Designing an antibody Fv against the exodeoxyribonuclease 7 small subunit from Alphaproteobacteria

Target (residues written without a prefix): MNENKKKDISFEEAMKDLEKIVEELNNGDLDLEKAINAYEKGVVLKNICEEKLKNAKERVEKIKPDDLEKV

Starting Fv (heavy chain H: and light chain L:, each numbered sequentially): VH: EVKLEESGGGLVQPGRSMKLSCVASGFDSDLIIINWVRQSPEKGLEWIAQIIDLPPYVETYYSDSVKGRFTISRDDSKSSVYLQMKNLRSEDMGIYYCTWEEIGSINWGQGTSVTVSS VL: DVVMTQTPLSLPVSLGDQASISCRSSQSLLDSDGHNQLHWYLQKPGQSPKLLIHRASNRASGVPDRFSGSGSGTDFTLKISRVEAEDLGVYFCSQQLQYPYTFGGGTKLELK

Folding the sequences together gives this model.
Amino acid sequence: MNENKKKDISFEEAMKDLEKIVEELNNGDLDLEKAINAYEKGVVLKNICEEKLKNAKERVEKIKPDDLEKV
Amino acid sequence: EVKLEESGGGLVQPGRSMKLSCVASGFDSDLIIINWVRQSPEKGLEWIAQIIDLPPYVETYYSDSVKGRFTISRDDSKSSVYLQMKNLRSEDMGIYYCTWEEIGSINWGQGTSVTVSS
Amino acid sequence: DVVMTQTPLSLPVSLGDQASISCRSSQSLLDSDGHNQLHWYLQKPGQSPKLLIHRASNRASGVPDRFSGSGSGTDFTLKISRVEAEDLGVYFCSQQLQYPYTFGGGTKLELK
């Protein structure tokens, strides 16, 4: 149960936001404090992406061949 | 420097609910990573739950032992994190700590005691 | 779940001794970036745990250089070159590579 009102991030959203952070870091316009903050967010987003891929893999492994044929 | 203070512990009967609070101060970041970890003589240190507040997103994670019974949340002020504990059992007894994670740094509060007894 | 095993359970020492504590994980703790997600904590009596070593070998801020961490993959060691009175307490290792995060059972460093 989630009591927060904020939206859960999808894998595609996390990847898109990670790509934006990489662009900001490569651009070089950030001062040191903002660059450190961007890097930290990038690390967290990368870990979220990895966890979402792990969960998706587990869901696919639970699909039985009979279930796929019903689609 | 980040400072953490837990509260809300005490004596609770089995099957009842309790809500713990963690007040965090001294941080200057919009990325928040907070965990709850409990300590008991029987099981030692045990990770319970995590909230990652990365605006506009929030991610939460739970140990299997508490999934469906415990909820980690954060208020709009971002100064407090809560652990709502429902259907408490004797194995939930222990000292509950909140932790604040940063790269290279993990800070712990002083803990709040939870006793589950009839 | 990743099981963390510490040895010894109790380590009696004299002040000034070198101390060595072992931590083994049931799975490799090396992440995709080449970092070991293994941390060491000290819990003194009546206190909460405090971080000593981050990512197997990096001392946390304010931690004396007599503390050092080493190892990779599944085998890790914490060493104290010269034990001082303030080093007494229970040492824990912890992994944060995968959920659920898990802790070792602790090693009590105590005076002989």

Every structure here is computed, and every binding outcome is a prediction drawn from those structures, not a measurement.

Candidate 1. In CDR-H2, H:P56 grazes K6 and K7, while L:D33 in CDR-L1 forms a salt bridge with K46. What's the verdict on H:P56G with L:D33V? Prediction: Unfavourable, with much weaker binding. No reliable binding arrangement emerges. Glycine may loosen the loop and valine cannot pair with lysine, but the two effects are not separated. The starting Fv remains the working design.

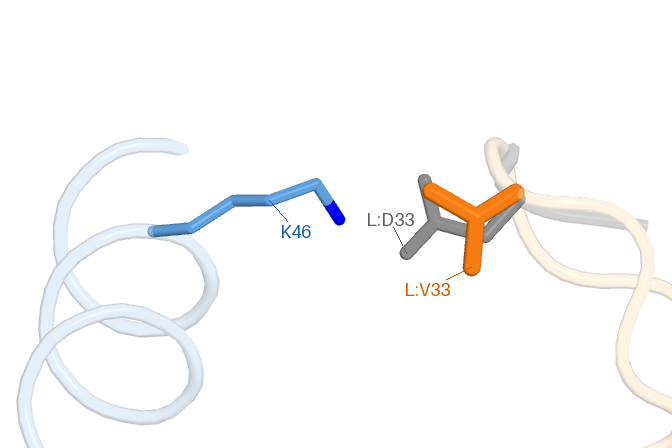
L:D33V overlaid on the earlier pose near K46, with the old side chain gray, the new one orange and target residues blue. Only one of the repeated predictions is pictured each time, with dashes for its possible hydrogen bonds; the text follows the consensus of the predictions, so the two can differ.

Candidate 2. In CDR-H1, H:D28 has no lasting contact and H:D30 pairs with K41. Would dropping H:D28S plus H:D30L from the panel mean missing a better binder? Prediction: No, drop it; binding declines. The Fv's placement becomes uncertain. Losing the acid opposite K41 is a plausible cause, though neither swap is tested alone.

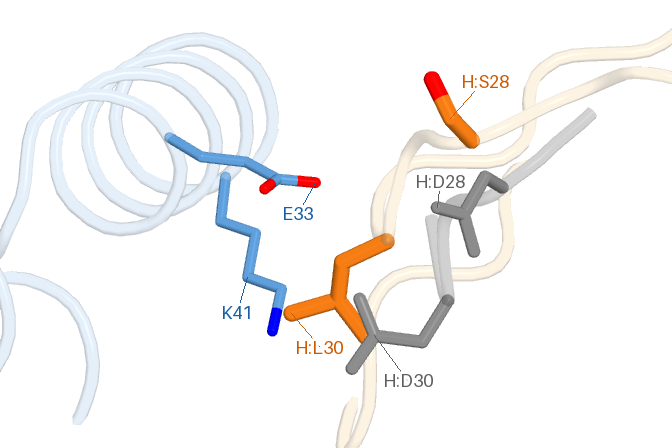
H:D30L and H:D28S overlaid on the earlier pose, with E33 and K41.

Candidate 3. H:L31 in CDR-H1 rests against E40, K41 and V44. In CDR-H2, H:D53 pairs with K6, H:L54 lies against K41 and L45, and H:P56 skims K6 and K7. Do H:L31I, H:D53T, H:L54Y and H:P56S make this a weaker binder? Prediction: Yes, a far weaker one. With no dependable model of the complex, we can only suspect that reshaping both leucines while removing a charge spoils the fit.

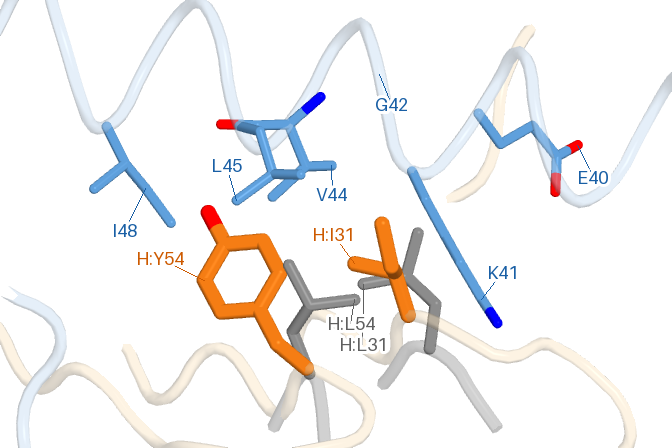
H:L31I and H:L54Y overlaid on the earlier pose, with E40, K41, V44 and L45.

Candidate 4. H:P56 makes only glancing contact with K6 and K7. How does H:P56E fare alone? Prediction: Favourable; binding improves. The glutamate also just brushes those lysines, but its neighbours shift. H:I52 reaches I48, the H:L54 backbone hydrogen-bonds to K6, and H:Y57 bonds to E13. H:E59 escapes the like charge of D8, although H:L54 leaves K41 and L45. The gain probably comes from the loop resettling without its rigid proline. This becomes the working design.

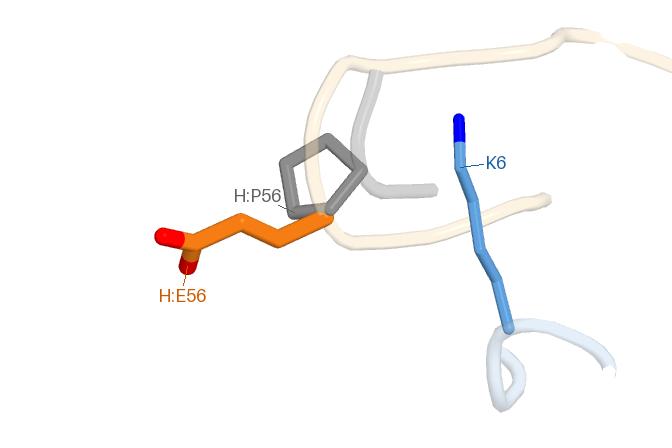
H:P56E beside K6.

Candidate 5. H:I52 in CDR-H2 sits against the helical residues V44 and I48, and L:D33 still pairs with K46. If we skip H:I52W with L:D33N, do we miss a better binder? Prediction: No; binding falls sharply. The modelling finds no convincing fit. Tryptophan may be too bulky for this hydrophobic patch, but the loss of the light-chain charge could also contribute.

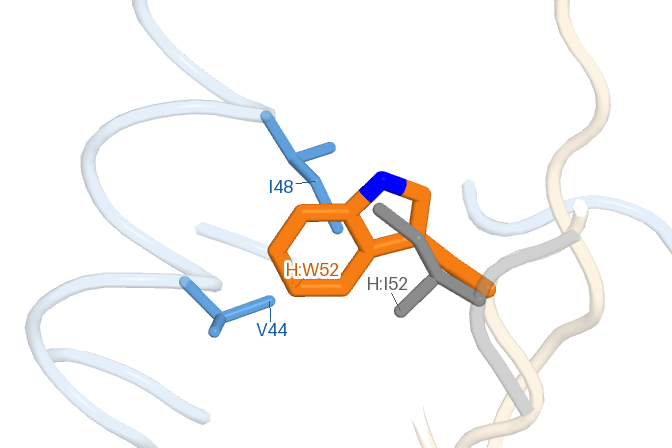
H:I52W overlaid on the earlier pose, with V44 and I48.

Candidate 6. L:Y99 in CDR-L3 leans on E51, whereas H:I32 (CDR-H1), H:I106 (CDR-H3) and L:Y101 (CDR-L3) make no regular contact. Do H:I32V, H:I106M, L:Y99R and L:Y101F weaken binding? Prediction: Yes, this is a weaker binder. L:R99 forms a salt bridge with E51, and the other three stay off the target. Elsewhere, H:K19 pairs with E3 and H:D28 nears the similarly charged E33. That repulsion or lost aromatic packing may outweigh the new bridges. The swaps are discarded.

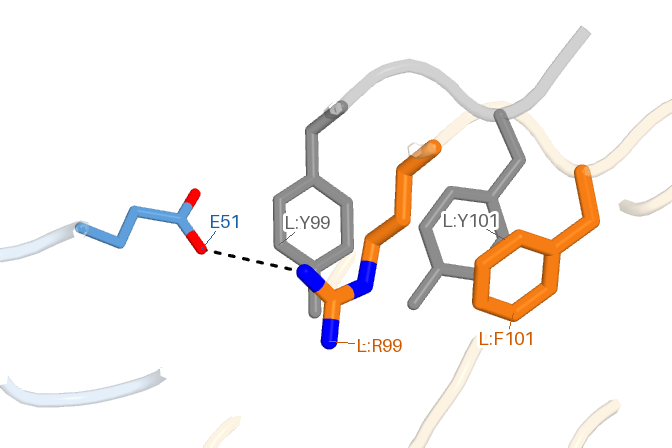
L:Y99R and L:Y101F, with E51.

Candidate 7. H:D53 has a salt bridge to K6, and H:E102 in CDR-H3 has no consistent partner. What's the verdict on H:D53L with H:E102R? Prediction: Favourable, with stronger binding. H:L53 packs against K6, and H:R102 pairs with E40. The backbones of H:E56 and K7 bond and H:I103 meets Y39, while H:Y57 loses its bond to E13. Leucine suits lysine's hydrocarbon stem and arginine complements an acidic site, so either swap could be helping. Both join the working design.

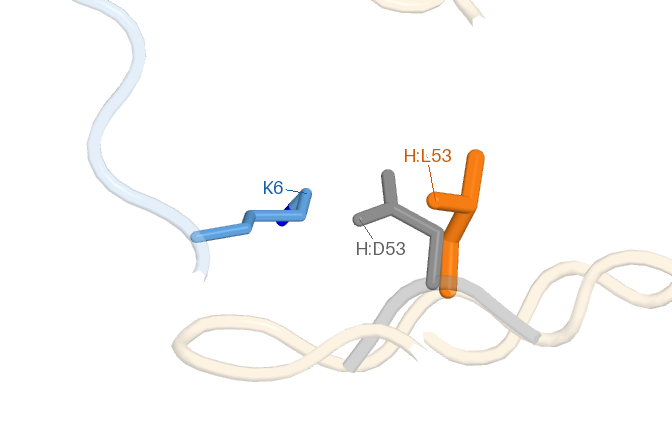
H:D53L beside K6.

Candidate 8. H:L31 covers E40, K41 and V44, and H:E56 bonds to K7 through the backbone. H:I103 in CDR-H3 touches Y39, E40 and V43, and L:S32 in CDR-L1 hydrogen-bonds to K46. Would passing over H:L31N, H:E56W, H:I103Y and L:S32N cost us a better binder? Prediction: No, pass over it; binding drops steeply. The complex can no longer be placed with confidence. A polar residue against V44 or crowding by the new rings might be responsible.

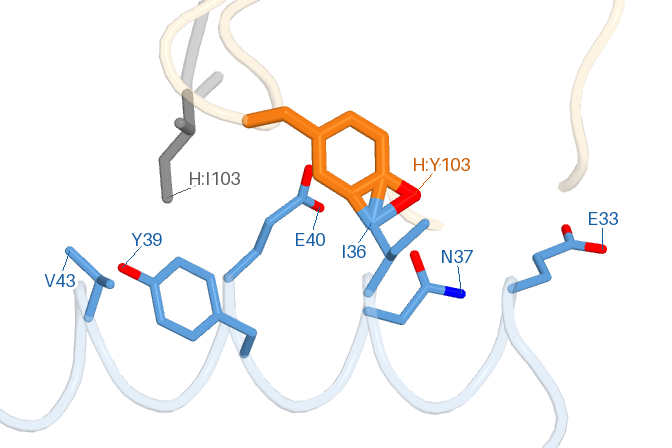
H:I103Y, with Y39, E40 and V43 among the surrounding target residues.

Candidate 9. In CDR-H2, H:L54 and H:P55 bond to K6 through their backbones. H:V58 lies against K6 and makes backbone bonds with K7 and I9. H:S105 in CDR-H3 has no regular partner. Is binding weaker with H:L54I, H:P55D, H:V58R and H:S105P? Prediction: Not weaker; stronger, in fact. H:I54 packs against K41 and L45. H:D55 and H:R58 keep their predecessors' contacts and add salt bridges to K41 and D8, respectively, while H:P105 stays off the target. H:S29 bonds to N37, framework H:D76 pairs with K6, and H:R102 nestles against E40. L:S32 and L:D33 both release K46. Better charge matching on an intact backbone pairing probably helps, though no single swap can claim the credit. All four enter the working design.

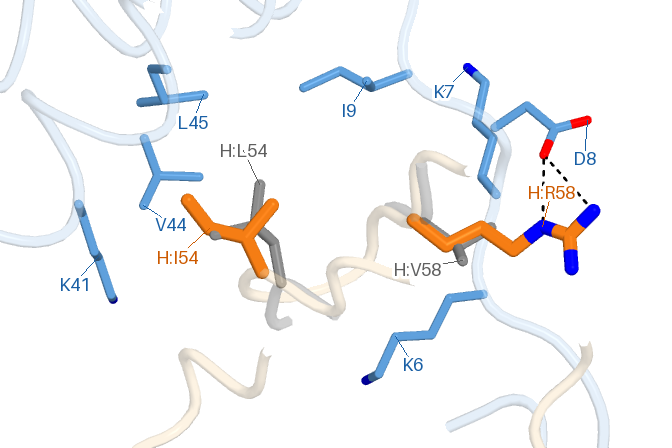
H:V58R and H:L54I, with K6 through I9, K41, V44 and L45.

Candidate 10. H:S29 in CDR-H1 hydrogen-bonds to N37. What should we make of H:S29Q? Prediction: Neutral; binding is essentially unchanged. Glutamine loses touch with the target and H:D76 parts from K6, but H:D30 and H:R102 now bond to N37. Their compensation may make the serine dispensable. The working design stays as it is.

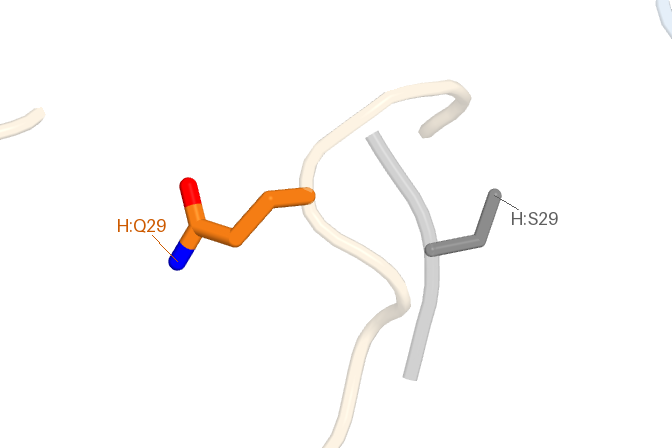
H:S29Q with the old binder overlaid on the new pose and no target residue close enough to draw.

Candidate 11. H:L31 contacts E40, K41 and V44, and H:E56 bonds to the K7 backbone. H:E59 in CDR-H2 packs against I9 and I48 and pairs with K52, while L:D33 now just skims Y39. Would leaving out H:L31Y, H:E56Y, H:E59Q and L:D33Y mean missing a better binder? Prediction: No, it binds about the same. H:Y31 retains the packing and adds a hydrogen bond to E40. H:Q59 keeps I48 and hydrogen-bonds to K52, H:Y56 disengages, and L:Y33 makes only light contact. H:D30 loses its bridge to K41. Gains and losses seem to cancel, and nothing is carried forward.

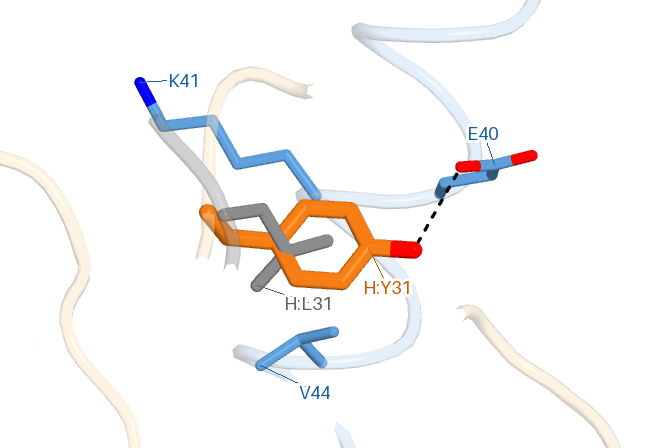
H:L31Y, with E40, K41 and V44.

Candidate 12. H:I54 rests on K41 and L45, and H:Y57 in CDR-H2 on K7, I9 and E13. H:R58 touches K6, pairs with D8 and bonds to the K7 and I9 backbones. L:D33 grazes Y39. Do H:I54M, H:Y57P, H:R58F and L:D33A make a weaker binder? Prediction: Yes, much weaker. H:M54 keeps only L45, H:P57 keeps only I9, and L:A33 touches nothing. H:F58 still holds K6 and K7 but loses D8 and I9. H:L53 and H:D55 lose their contacts too, although H:E59 bonds to the I9 backbone. Proline's constrained backbone and the missing positive charge may together unsettle CDR-H2.

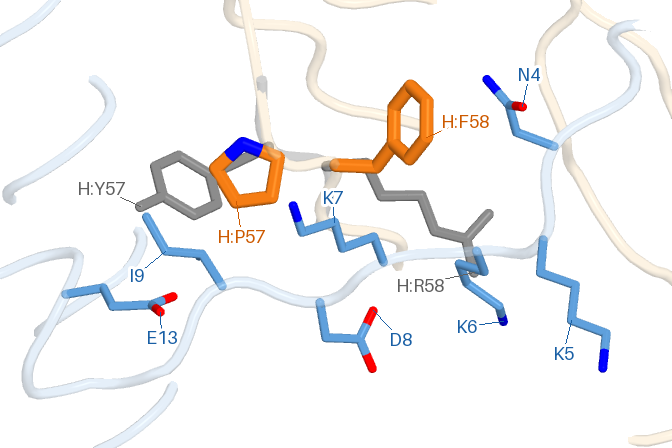
H:R58F and H:Y57P, with N4 through I9 and E13.

Candidate 13. H:D28 has no steady partner, H:L53 lies against K6, H:I54 against K41 and L45, and H:I103 against E40 and V43. What's the verdict on H:D28E, H:L53D, H:I54L and H:I103M? Prediction: Unfavourable, with weaker binding. H:D53 regains its salt bridge to K6, H:M103 adds Y39, H:L54 loses K41, and H:E28 remains unengaged. H:R58 loses its links to D8 and I9, H:S29 releases N37, and H:E59 approaches the like charge of D8. A poorer fit along the target's loop may outweigh the restored bridge.

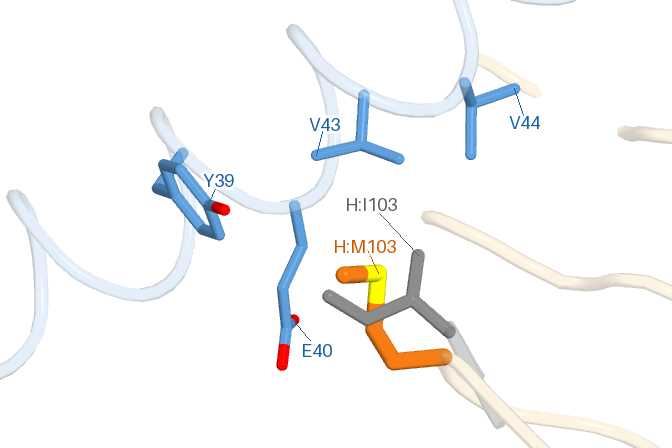
H:I103M, with Y39, E40, V43 and V44.

Candidate 14. H:Y57 covers K7, I9 and E13, while H:E59 contacts I9 and I48 and pairs with K52. Does setting aside H:Y57N with H:E59M lose us a better binder? Prediction: No, binding is much the same. H:N57 keeps I9 and hydrogen-bonds to D17, and H:M59 packs against D8, I9, I48 and K52. H:R58 bonds to the K6 backbone and H:T60 to D8, while H:L53 and H:D55 release K6 and H:E56 releases K7. These new contacts apparently replace the old ones without improving on them, so the pair is not adopted.

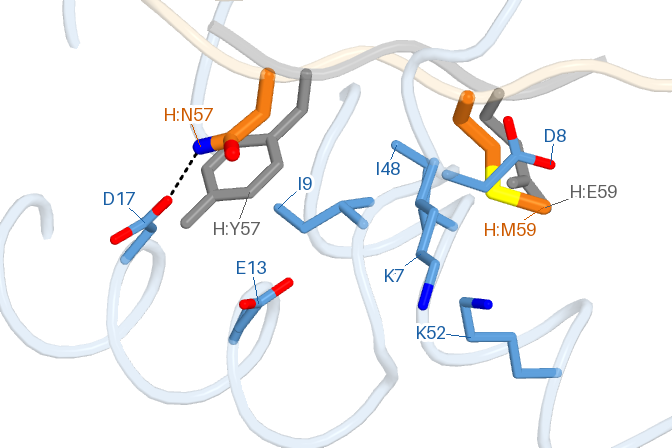
H:E59M and H:Y57N, with D8, I9, D17, I48 and K52 among the target residues drawn.

Candidate 15. H:E56 bonds to K7 backbone to backbone. Does H:E56A weaken the binder? Prediction: Not weaker, just equivalent. Alanine makes the same bond, which suggests that candidate 4 owed more to losing proline than to gaining a charge. The working design keeps glutamate.

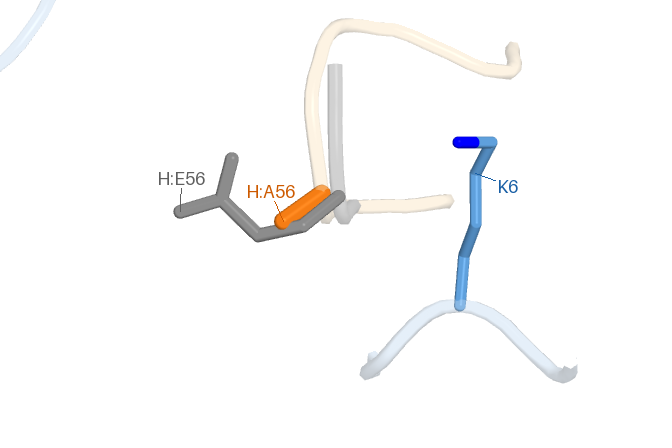
H:E56A beside K6.

Candidate 16. Neither H:D28 in CDR-H1 nor L:L30 in CDR-L1 makes lasting contact with the target. How does H:D28K with L:L30I turn out? Prediction: Neutral, with little change in binding. Both new residues also stay clear, which probably explains why even a charge reversal matters so little. Neither is kept.

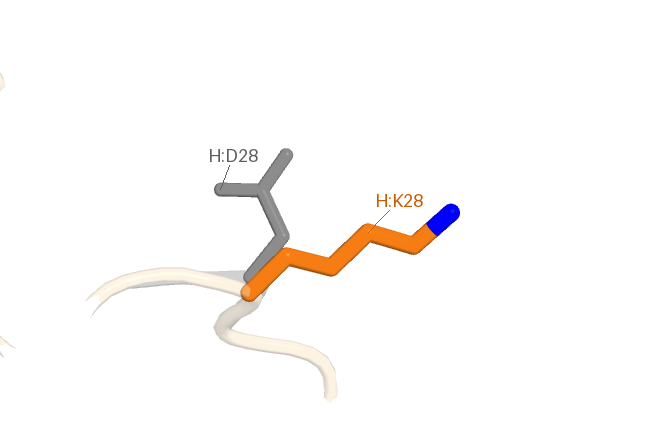
H:D28K, with no target residue near enough to draw.

The best design overall is candidate 9, which carries H:D53L, H:L54I, H:P55D, H:P56E, H:V58R, H:E102R and H:S105P. Its interface is modelled with confidence, and it is predicted to bind far better than the starting Fv.

Final sequences: VH: EVKLEESGGGLVQPGRSMKLSCVASGFDSDLIIINWVRQSPEKGLEWIAQIILIDEYRETYYSDSVKGRFTISRDDSKSSVYLQMKNLRSEDMGIYYCTWERIGPINWGQGTSVTVSS VL: DVVMTQTPLSLPVSLGDQASISCRSSQSLLDSDGHNQLHWYLQKPGQSPKLLIHRASNRASGVPDRFSGSGSGTDFTLKISRVEAEDLGVYFCSQQLQYPYTFGGGTKLELK

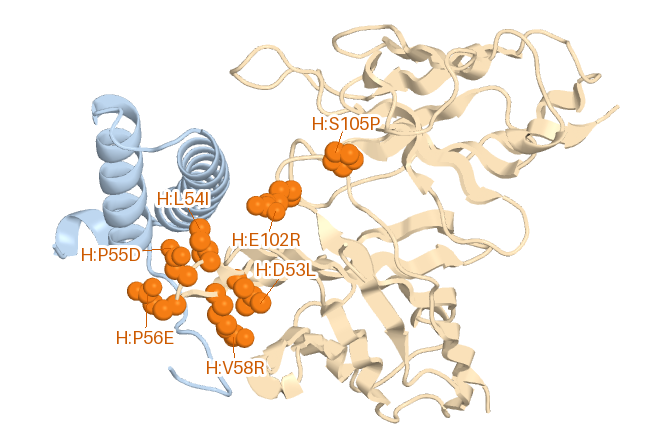
The whole final complex, with the target pale blue, the binder pale orange and side chains that differ from the start as orange spheres.

The predictions favor a binder that grips both the target's K6 to I9 loop and its helical face from E40 to K52, chiefly through CDR-H2. Along the loop, they favor backbone pairing at H:58, an arginine there facing D8, and leucine at H:53 against K6. Position H:56 does equally well with glutamate or alanine.

On the helix, they favor aliphatic side chains at H:31, H:52, H:54 and H:103, covering V43, V44, L45 and I48, though H:31 can also take tyrosine. Complementary charges surround this patch: acids at H:30 and H:55 for K41, and arginine at H:102 for E40. H:59 meets I48 and K52 with glutamate, and glutamine or methionine is tolerated alongside other swaps. Tyrosines at H:61 and L:99 rest on E51, while the light chain's hold on K46 appears expendable.

The predictions discourage proline at H:56 and, less certainly because they come with other swaps, tryptophan at H:52, proline at H:57, phenylalanine at H:58 and acids crowding D8 or E33. Above all, they favor keeping the packing and backbone pairing intact over adding a salt bridge at their expense.